Side-chain substitutions in a minibinder against a guanylate cyclase-related protein

The target was a guanylate cyclase-related protein from Bacteroidota, or possibly one domain of it: MKGLVFTEFLNQVEEQFGLETLDKVLYSSNLNLKSGGVYTAVGTYPHSELIGLVQELSKEAKIPVPELLKSFGKYLFTVFEKNYGSLFLSIRTSLDLLEKVESYIHVEVQKLYPDAELPTLEKSRISENCLLMVYKSNRRLADFAEGLILGCAEYFGERLSIIKEDLSNGEGREVKFTISKI

The starting design was a minibinder of 67 residues: MESLLEKMLKIFMKAKNREEAREMLRELVRKLRKERGLDPDDDEEVEEMVEFLMDAYDFLDSVFVAA

A model of the two together, with the target as the first chain:
């Protein structure tokens, strides 16, 4: 997992919960961060460190982990839009943007990492107003993926209905999203 | 009509490595500048846009592959 994900998470914690909460999360005696809580954007770190940080924030803020992961996904889409929104001014809907990004990222990952077990997000455009996405990963970050989808919808001023179905017997390793514009 | 995002993503899909992707992005940026009546050979402005596109791709890769 790239250090950019970690630096943006820590930025969100500071902005939304304050420096005192950030300090308590980073220096929790329940964490053993190999990074020491110091991340570079281009560095690579275990995704388990992100889960650990989110779990400590959950204890400190009394907010469930799924809600914090969803909130973080929304936040990261806002950062992407703020910094790079000029790239997709001609894209008119959230479902169009999501479909386009997933199509190209999926092909690139297979090309560069043919032997790696990486997260997959399979898509099917059902109609103009309905997109099916299947999240498959051992990382169990489906709530984060939902947050990215919701952040995208907020950018376009759209309301989405998202139906989640766990296809992995509640393990969160394979989650089907049925995404409909209202 | 194809967005700049889609044009960029197609380049990364086709490129064999980061160096080839960077060169293909230079060609794209020069073409777009010419189409808009800007100097396609303004190397400073071309490289600035190429780095912006490289950074945008790295952000997308970091975020969407993390999920």
């Amino acid at each position: 997992m790239k250090g950019l994900v970690f630096t943006e998470f820590l930025n969100q914690v500071e902005e939304q919960f304050g420096l005192e909460t950030l300090d308590k999360v980073l220096y929790s005696s329940n964490l053993n961060l190999k990074s020491g809580g110091v991340y570079t954007a281009v560095g690579t770190y275990p995704h388990s460190e992100l889960i650990g940080l989110v779990q400590e924030l959950s204890k400190e803020a009394k907010i469930p982990v799924p809600e914090l992961l969803k909130s973080f996904g929304k936040y990261l889409f806002t950062v992407f839009e703020k910094n790079y929104g000029s790239l997709f001014l001609s894209i008119r809907t959230s479902l169009d943007l999501l479909e386009k990004v997933e199509s190209y990222i999926h092909v690139e990952v297979q090309k560069l990492y043919p032997d790696a077990e990486l997260p997959t997000l399979e898509k099917s455009r059902i109609s103009e107003n309905c997109l099916l996405m299947v999240y498959k990963s051992n990382r169990r970050l489906a709530d984060f993926a939902e947050g990215l989808i919701l952040g995208c919808a907020e950018y376009f001023g759209e309301r989405l209905s998202i139906i989640k179905e766990d296809l992995s017997n509640g393990e969160g390793r394979e989650v089907k999203f049925t995404i409909s514009k209202i | 009509m194809e967005s700049l995002l889609e044009k960029m993503l197609k380049i990364f899909m086709k490129a064999k490595n980061r160096e080839e992707a960077r060169e293909m992005l230079r060609e794209l940026v020069r073409k777009l500048r010419k189409e808009r009546g800007l100097d396609p050979d303004d190397d400073e402005e071309v490289e600035e846009m190429v780095e912006f596109l490289m950074d945008a791709y790295d952000f997308l890769d970091s975020v969407f592959v993390a999920a």

Every structure and binding outcome here came from prediction, and none was measured.

Let us begin with the site. The binder's first helix lay along the target's Leu87, Phe88, Lys100 and Tyr104. Its third helix covered a largely hydrophobic surface that included the target's Phe80, Tyr84, Ile105 and Leu148, and its tail reached the target's Tyr135 and Phe144. In each round, a script made a substitution in the best design so far, which I will call the parent sequence.

Round one made p.Leu5Gln, in the first helix, and the variant was predicted to bind far worse. The leucine had rested against the target's Leu87 and Phe88, with a backbone hydrogen bond to the former. With glutamine, the binder could not be placed reliably, so there were no new contacts to inspect. A polar amide probably suited this greasy patch poorly. Leucine stayed.

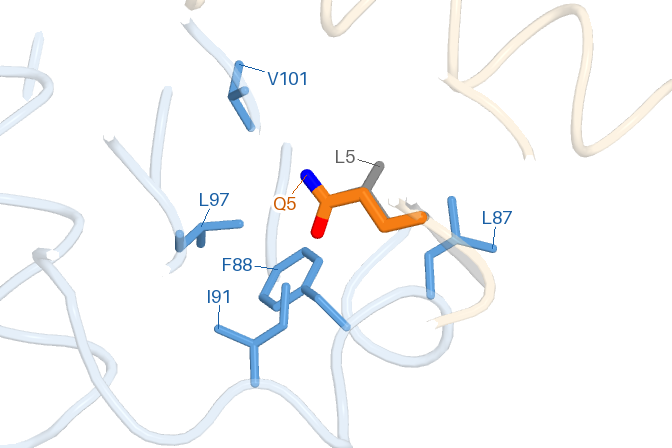
The p.Leu5Gln variant is laid onto the parent's pose, with the old side chain gray, the new one orange, and target residues including Leu87 and Phe88 blue. Each close-up shows one of several predicted models, with close polar atoms joined by dashes; only those that persist from model to model count as bonds in the text.

Round two brought p.Asp55Lys to the third helix, and predicted binding was essentially unchanged. Lysine leaned on the target's Tyr84 as aspartate had, although the binder's Leu53 lost touch with the target's Leu87. Since reversing the charge mattered so little, this contact seemed not to depend on it. The substitution was not kept.

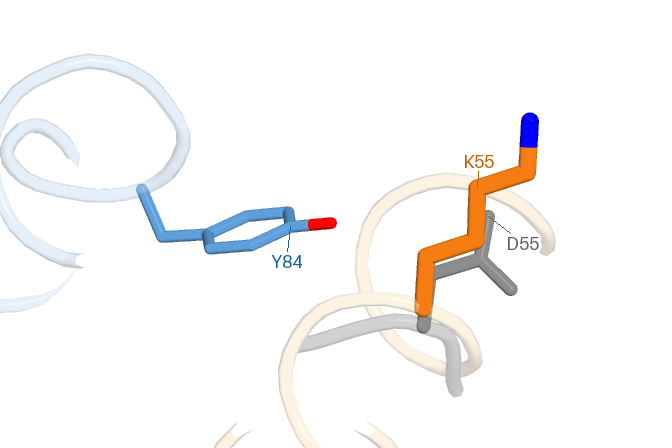
The p.Asp55Lys substitution is shown beside the target's Tyr84.

In round three, p.Leu4Met left predicted affinity about where it was. Both side chains, near the start of the first helix, lay against the target's Leu87. One hydrophobic residue apparently stood in for another of similar size, and the parent sequence remained.

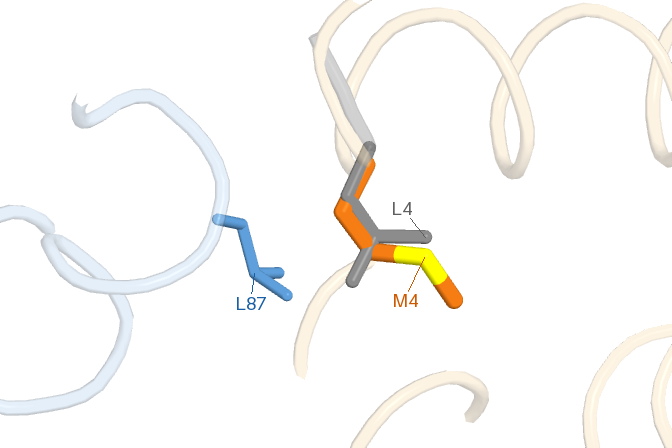
The p.Leu4Met substitution is shown with the target's Leu87.

Round four tried p.Leu60Trp, in the third helix, and predicted affinity was lower. Leucine had touched the target's Phe80, while tryptophan also reached its Val101 and Tyr104. However, the binder's Ala15 and Val65 lost their backbone hydrogen bonds to the target's Lys111 and Arg139, and its Asp61 came near the target's Glu108, another negative charge. The bulky ring may have gained local contact at the expense of the wider fit, and it was dropped.

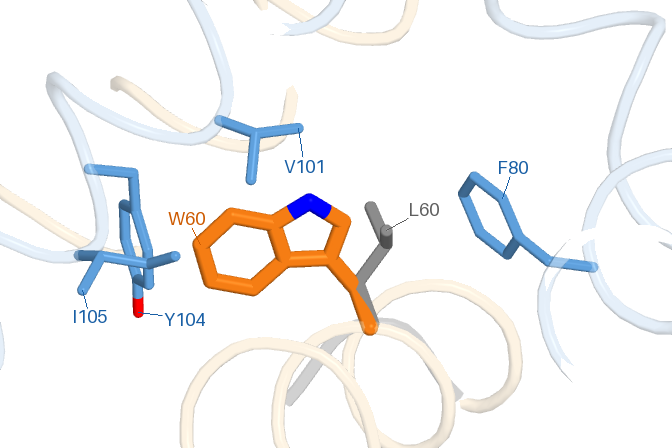
The p.Leu60Trp substitution is shown among the target's Phe80, Val101, Tyr104 and Ile105.

With p.Asp55His, in round five, the design was predicted to bind about as well as the parent sequence. Histidine kept the contact with the target's Tyr84, while the binder's Ala15 lost its backbone hydrogen bond to the target's Lys111. An acid, a base and an imidazole ring had now served alike, suggesting a permissive position. Aspartate was retained.

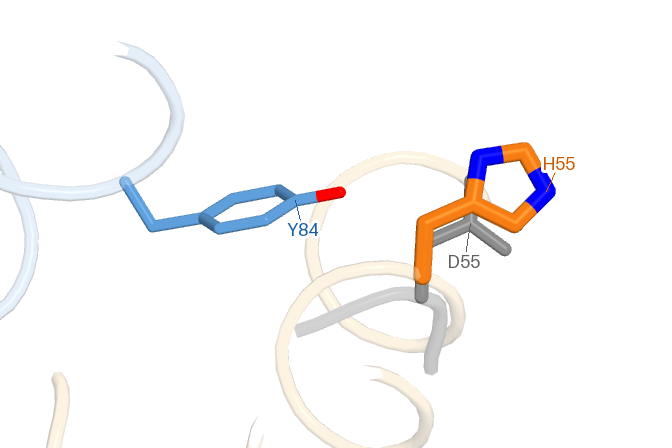
The p.Asp55His substitution is shown next to the target's Tyr84.

Round six changed the binder's C-terminal residue with p.Ala67His, and predicted binding was about the same. Alanine had touched the target's Phe144 and made a backbone hydrogen bond to its Tyr135. Histidine instead met the target's Leu112, and the pose shifted. Some backbone hydrogen bonds disappeared, while the binder's Asp55 gained a salt bridge to the target's Lys2. Gains and losses may have cancelled, and alanine stayed.

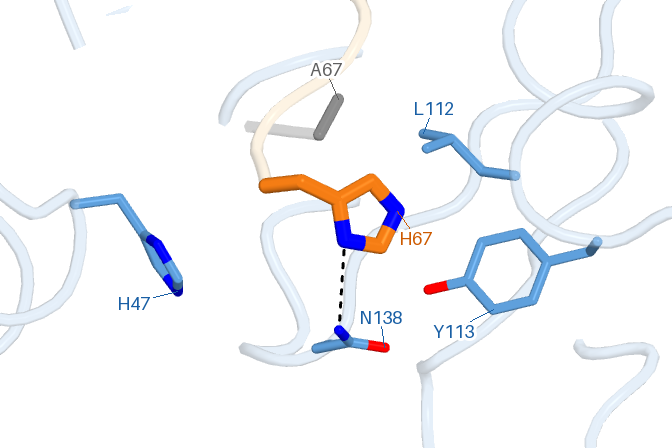
For p.Ala67His, the old binder is laid onto the new pose near the target's His47, Leu112, Tyr113 and Asn138.

Round seven, p.Leu9Ile in the first helix, made no real difference to predicted affinity. Isoleucine sat against the target's Tyr104 just as leucine had, with some contacts traded elsewhere. The aromatic ring appeared to accept either hydrophobic shape. The parent sequence went forward unaltered.

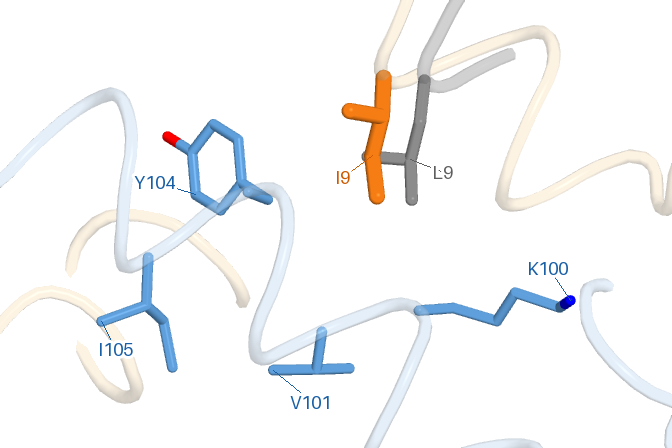
The p.Leu9Ile substitution is shown with the target's Lys100, Val101, Tyr104 and Ile105.

Round eight introduced p.Leu5Phe, and predicted binding was effectively unchanged. Phenylalanine preserved the leucine's contacts and extended to the target's Phe80, Ile91, Leu97 and Val101. Meanwhile, the binder's Ser3 left the target's Ile91, and its Asp61 approached the like-charged Glu108 of the target, perhaps offsetting the gain. Notice that touching more of the target did not by itself make a better design. Leucine was kept.

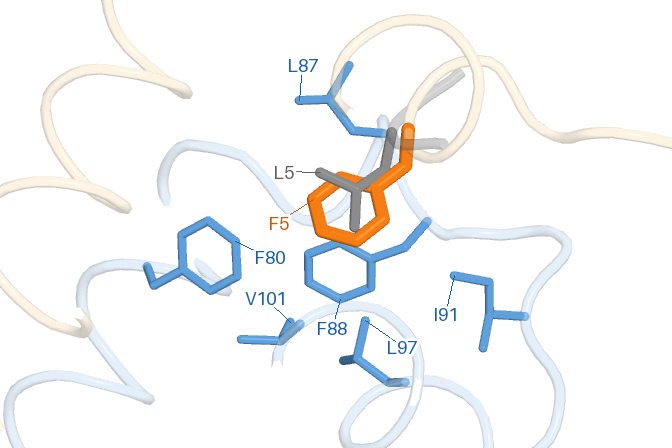
The p.Leu5Phe substitution is shown among the target's Phe80, Leu87, Phe88, Ile91, Leu97 and Val101.

In round nine, p.Leu5Val gave what was expected to be a weaker binder. Valine held on to the target's Leu87, backbone hydrogen bond included, but no longer reached its Phe88. Taken with glutamine and phenylalanine, this suggested that the position needed a hydrophobic side chain with at least the reach of leucine. Valine was discarded.

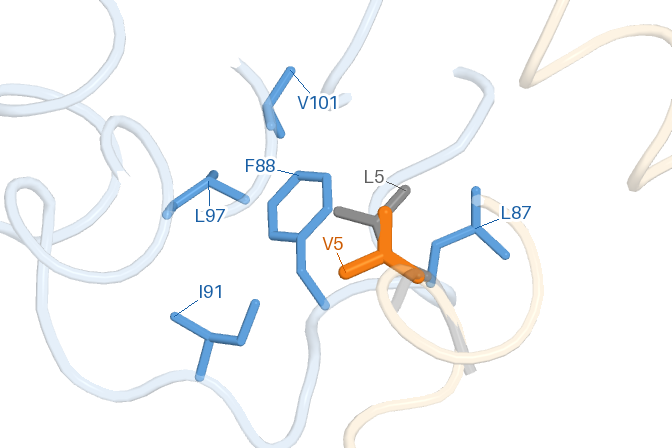
The p.Leu5Val substitution is shown with target residues including Leu87 and Phe88.

Round ten made p.Glu6Arg, also in the first helix, and predicted affinity was much lower. Glutamate had lain against the target's Lys100 and formed a salt bridge with it, whereas arginine only grazed that lysine. The binder's neighbouring Leu5 also lost the target's Phe88. The likely cause was the replacement of an attractive pair with two positive charges. Glutamate remained.

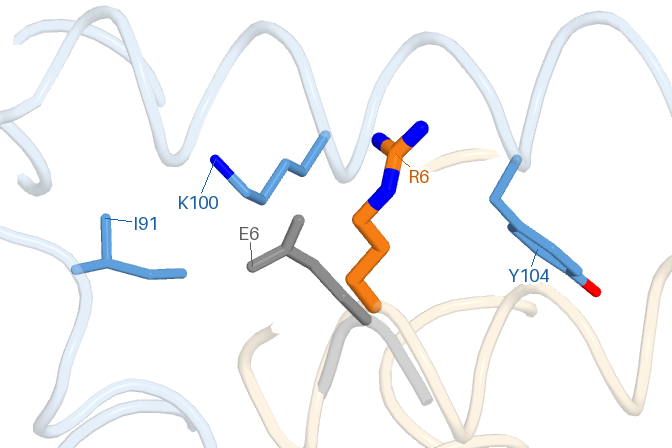
The p.Glu6Arg substitution is shown near the target's Ile91, Lys100 and Tyr104.

In round eleven, p.Lys10Asp was predicted to bind much like the parent sequence. One helical turn beyond the binder's Glu6, lysine had rested on the target's Tyr104, which the shorter aspartate scarcely reached. That contact seemed to contribute little, and this charge reversal had no salt bridge with the target to break. It was not adopted.

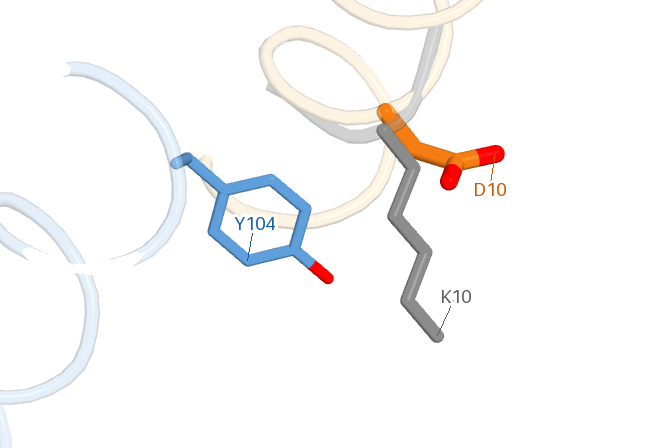
The p.Lys10Asp substitution is shown beside the target's Tyr104.

Round twelve tried p.Ala67Gly, and predicted affinity held roughly steady. Glycine kept the backbone hydrogen bond to the target's Tyr135 but gave up the contact with its Phe144. Alanine's methyl group had apparently been adding little. The parent sequence stood.

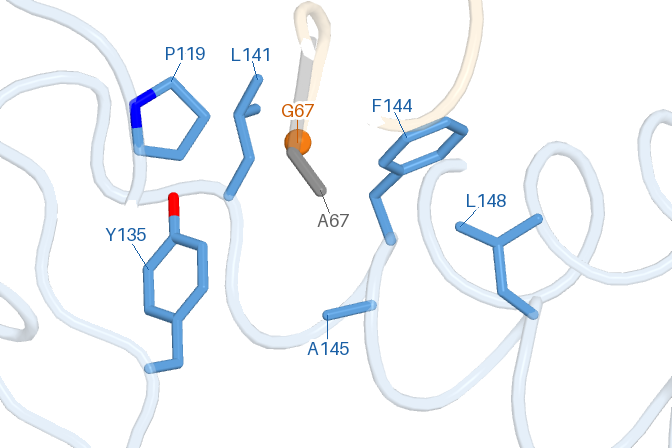
The p.Ala67Gly substitution is shown with target residues including Pro119, Tyr135 and Phe144.

Round thirteen made p.Phe64Tyr, in the third helix, and the variant was predicted to bind better. Phenylalanine had contacted the target's Val101, Ile105 and Leu148. Tyrosine kept Ile105, met the target's His106 and Val109, and formed a hydrogen bond to its Glu102. Nearby, the binder's Asp61 gained a hydrogen bond to the target's Tyr113, and its Val65 reached the target's Val109. The hydroxyl plausibly drew the ring toward more polar neighbours and helped this end of the helix settle. This variant became the parent sequence.

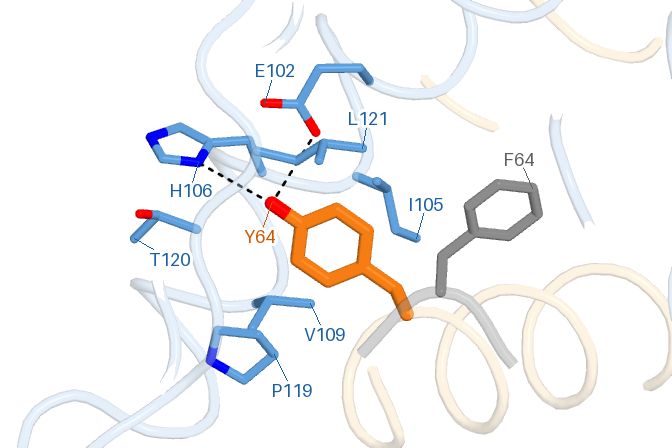
The p.Phe64Tyr substitution is shown with target residues including Glu102, Ile105, His106 and Val109.

Round fourteen added p.Ala67Leu, and predicted binding was improved. Where alanine's side chain had touched only the target's Phe144, leucine nestled among its Pro119, Tyr135, Phe144 and Ala145. The backbone kept its hydrogen bond to the target's Tyr135 and gained one to its Ser137. Leucine probably filled a hydrophobic pocket that alanine had left mostly empty. The binder's Tyr64 lost its hydrogen bond to the target's Glu102, so that bond appeared dispensable here. The new parent sequence carried p.Phe64Tyr/p.Ala67Leu.

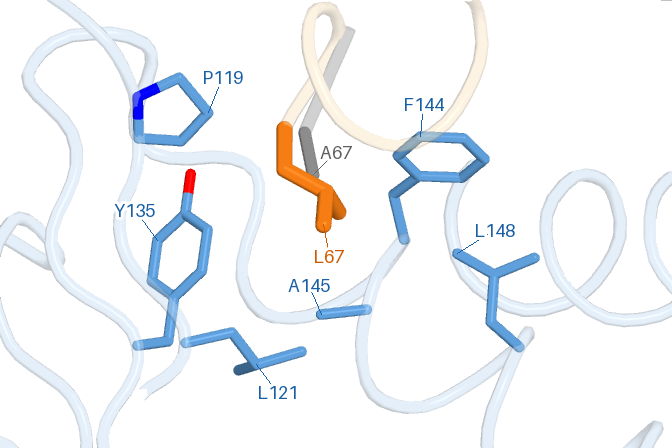
The p.Ala67Leu substitution is shown with target residues including Pro119, Tyr135, Phe144 and Ala145.

With p.Leu9Lys, in round fifteen, the design was expected to be a far weaker binder. Lysine still touched the target's Tyr104, but along the first helix the binder's Leu5, Lys10 and Phe12 lost the target's Phe88, Tyr104 and Glu108, respectively. Since isoleucine had been tolerated, the likely trouble was a positive charge in a hydrophobic position near the target's Lys100. Leucine stayed.

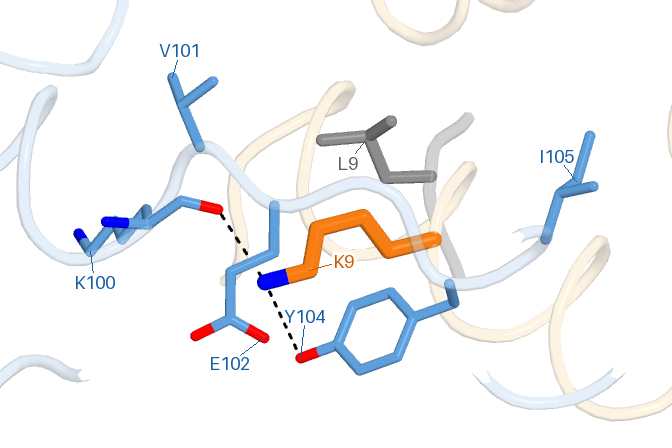
The p.Leu9Lys substitution is shown with target residues including Lys100, Val101 and Tyr104.

Round sixteen, p.Val65Ala near the end of the third helix, left predicted binding about unchanged. Alanine gave up valine's contacts with the target's Val109 and Tyr113 but preserved the backbone hydrogen bond to its Arg139. The binder's Phe12 also lost its contacts. Valine's extra bulk seemed to matter little, and the parent sequence was retained.

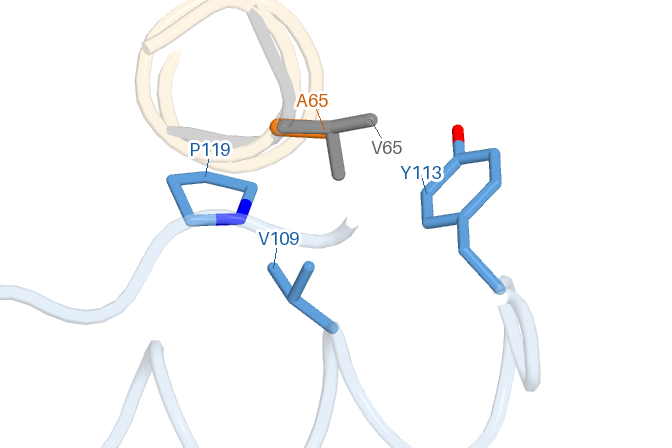
The p.Val65Ala substitution is shown near the target's Val109, Tyr113 and Pro119.

Round seventeen made p.Leu67Asn, and predicted binding was greatly reduced. Leucine had occupied the pocket by the target's Tyr135 and Phe144, but the asparagine variant gave no trustworthy pose from which to read contacts. Because the two side chains are close in size, the loss of hydrophobic character was the likelier explanation. The substitution was rejected.

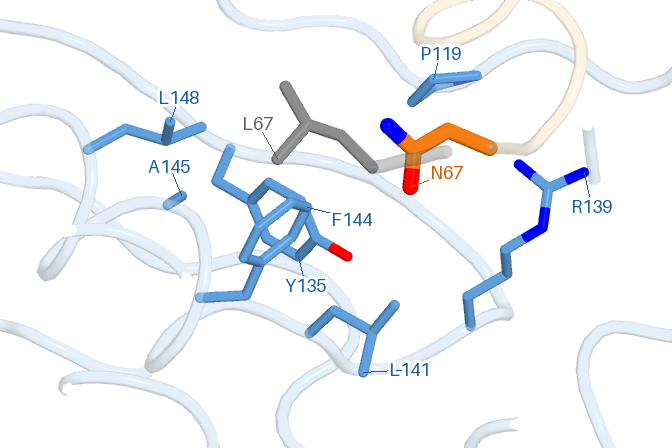
The p.Leu67Asn variant is laid onto the parent's pose, with target residues including Pro119, Tyr135 and Phe144.

The best design overall was therefore p.Phe64Tyr/p.Ala67Leu, which had a confidently modelled interface and was predicted to bind far better than the starting design. Its sequence was: MESLLEKMLKIFMKAKNREEAREMLRELVRKLRKERGLDPDDDEEVEEMVEFLMDAYDFLDSVYVAL

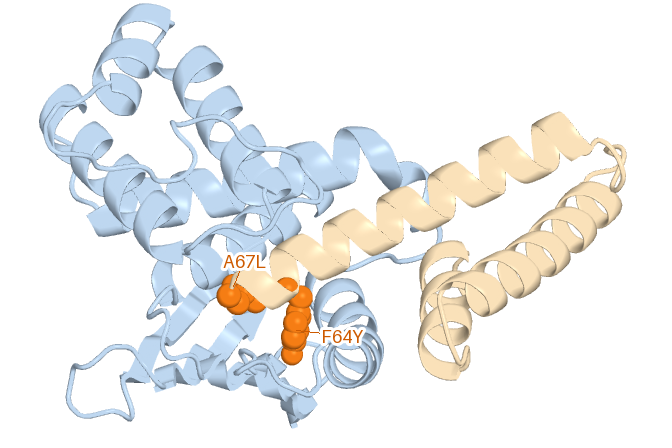
The whole final complex is shown with the target pale blue, the binder pale orange, and the side chains changed by p.Phe64Tyr/p.Ala67Leu as orange spheres.

So what did this target want from a binder? On the first helix, the predictions favored leucine or phenylalanine at position 5 against the target's Leu87 and Phe88, glutamate at position 6 opposite its Lys100, and leucine or isoleucine at position 9 on its Tyr104. At the other end, they favored tyrosine at position 64 beside the target's Ile105, His106 and Val109, and leucine at position 67 in the pocket around its Tyr135 and Phe144. The binder's Phe52 and Phe59 also covered hydrophobic surface, though neither was varied, while positions 4, 10, 55 and 65 tolerated the substitutions tried.

The predictions disfavored polar amides at binder positions 5 and 67, the shorter valine at position 5, positive charges at positions 6 and 9, and tryptophan in place of leucine at position 60. Extra bulk helped predicted binding only where the target seemed to offer both the room and the chemistry for it.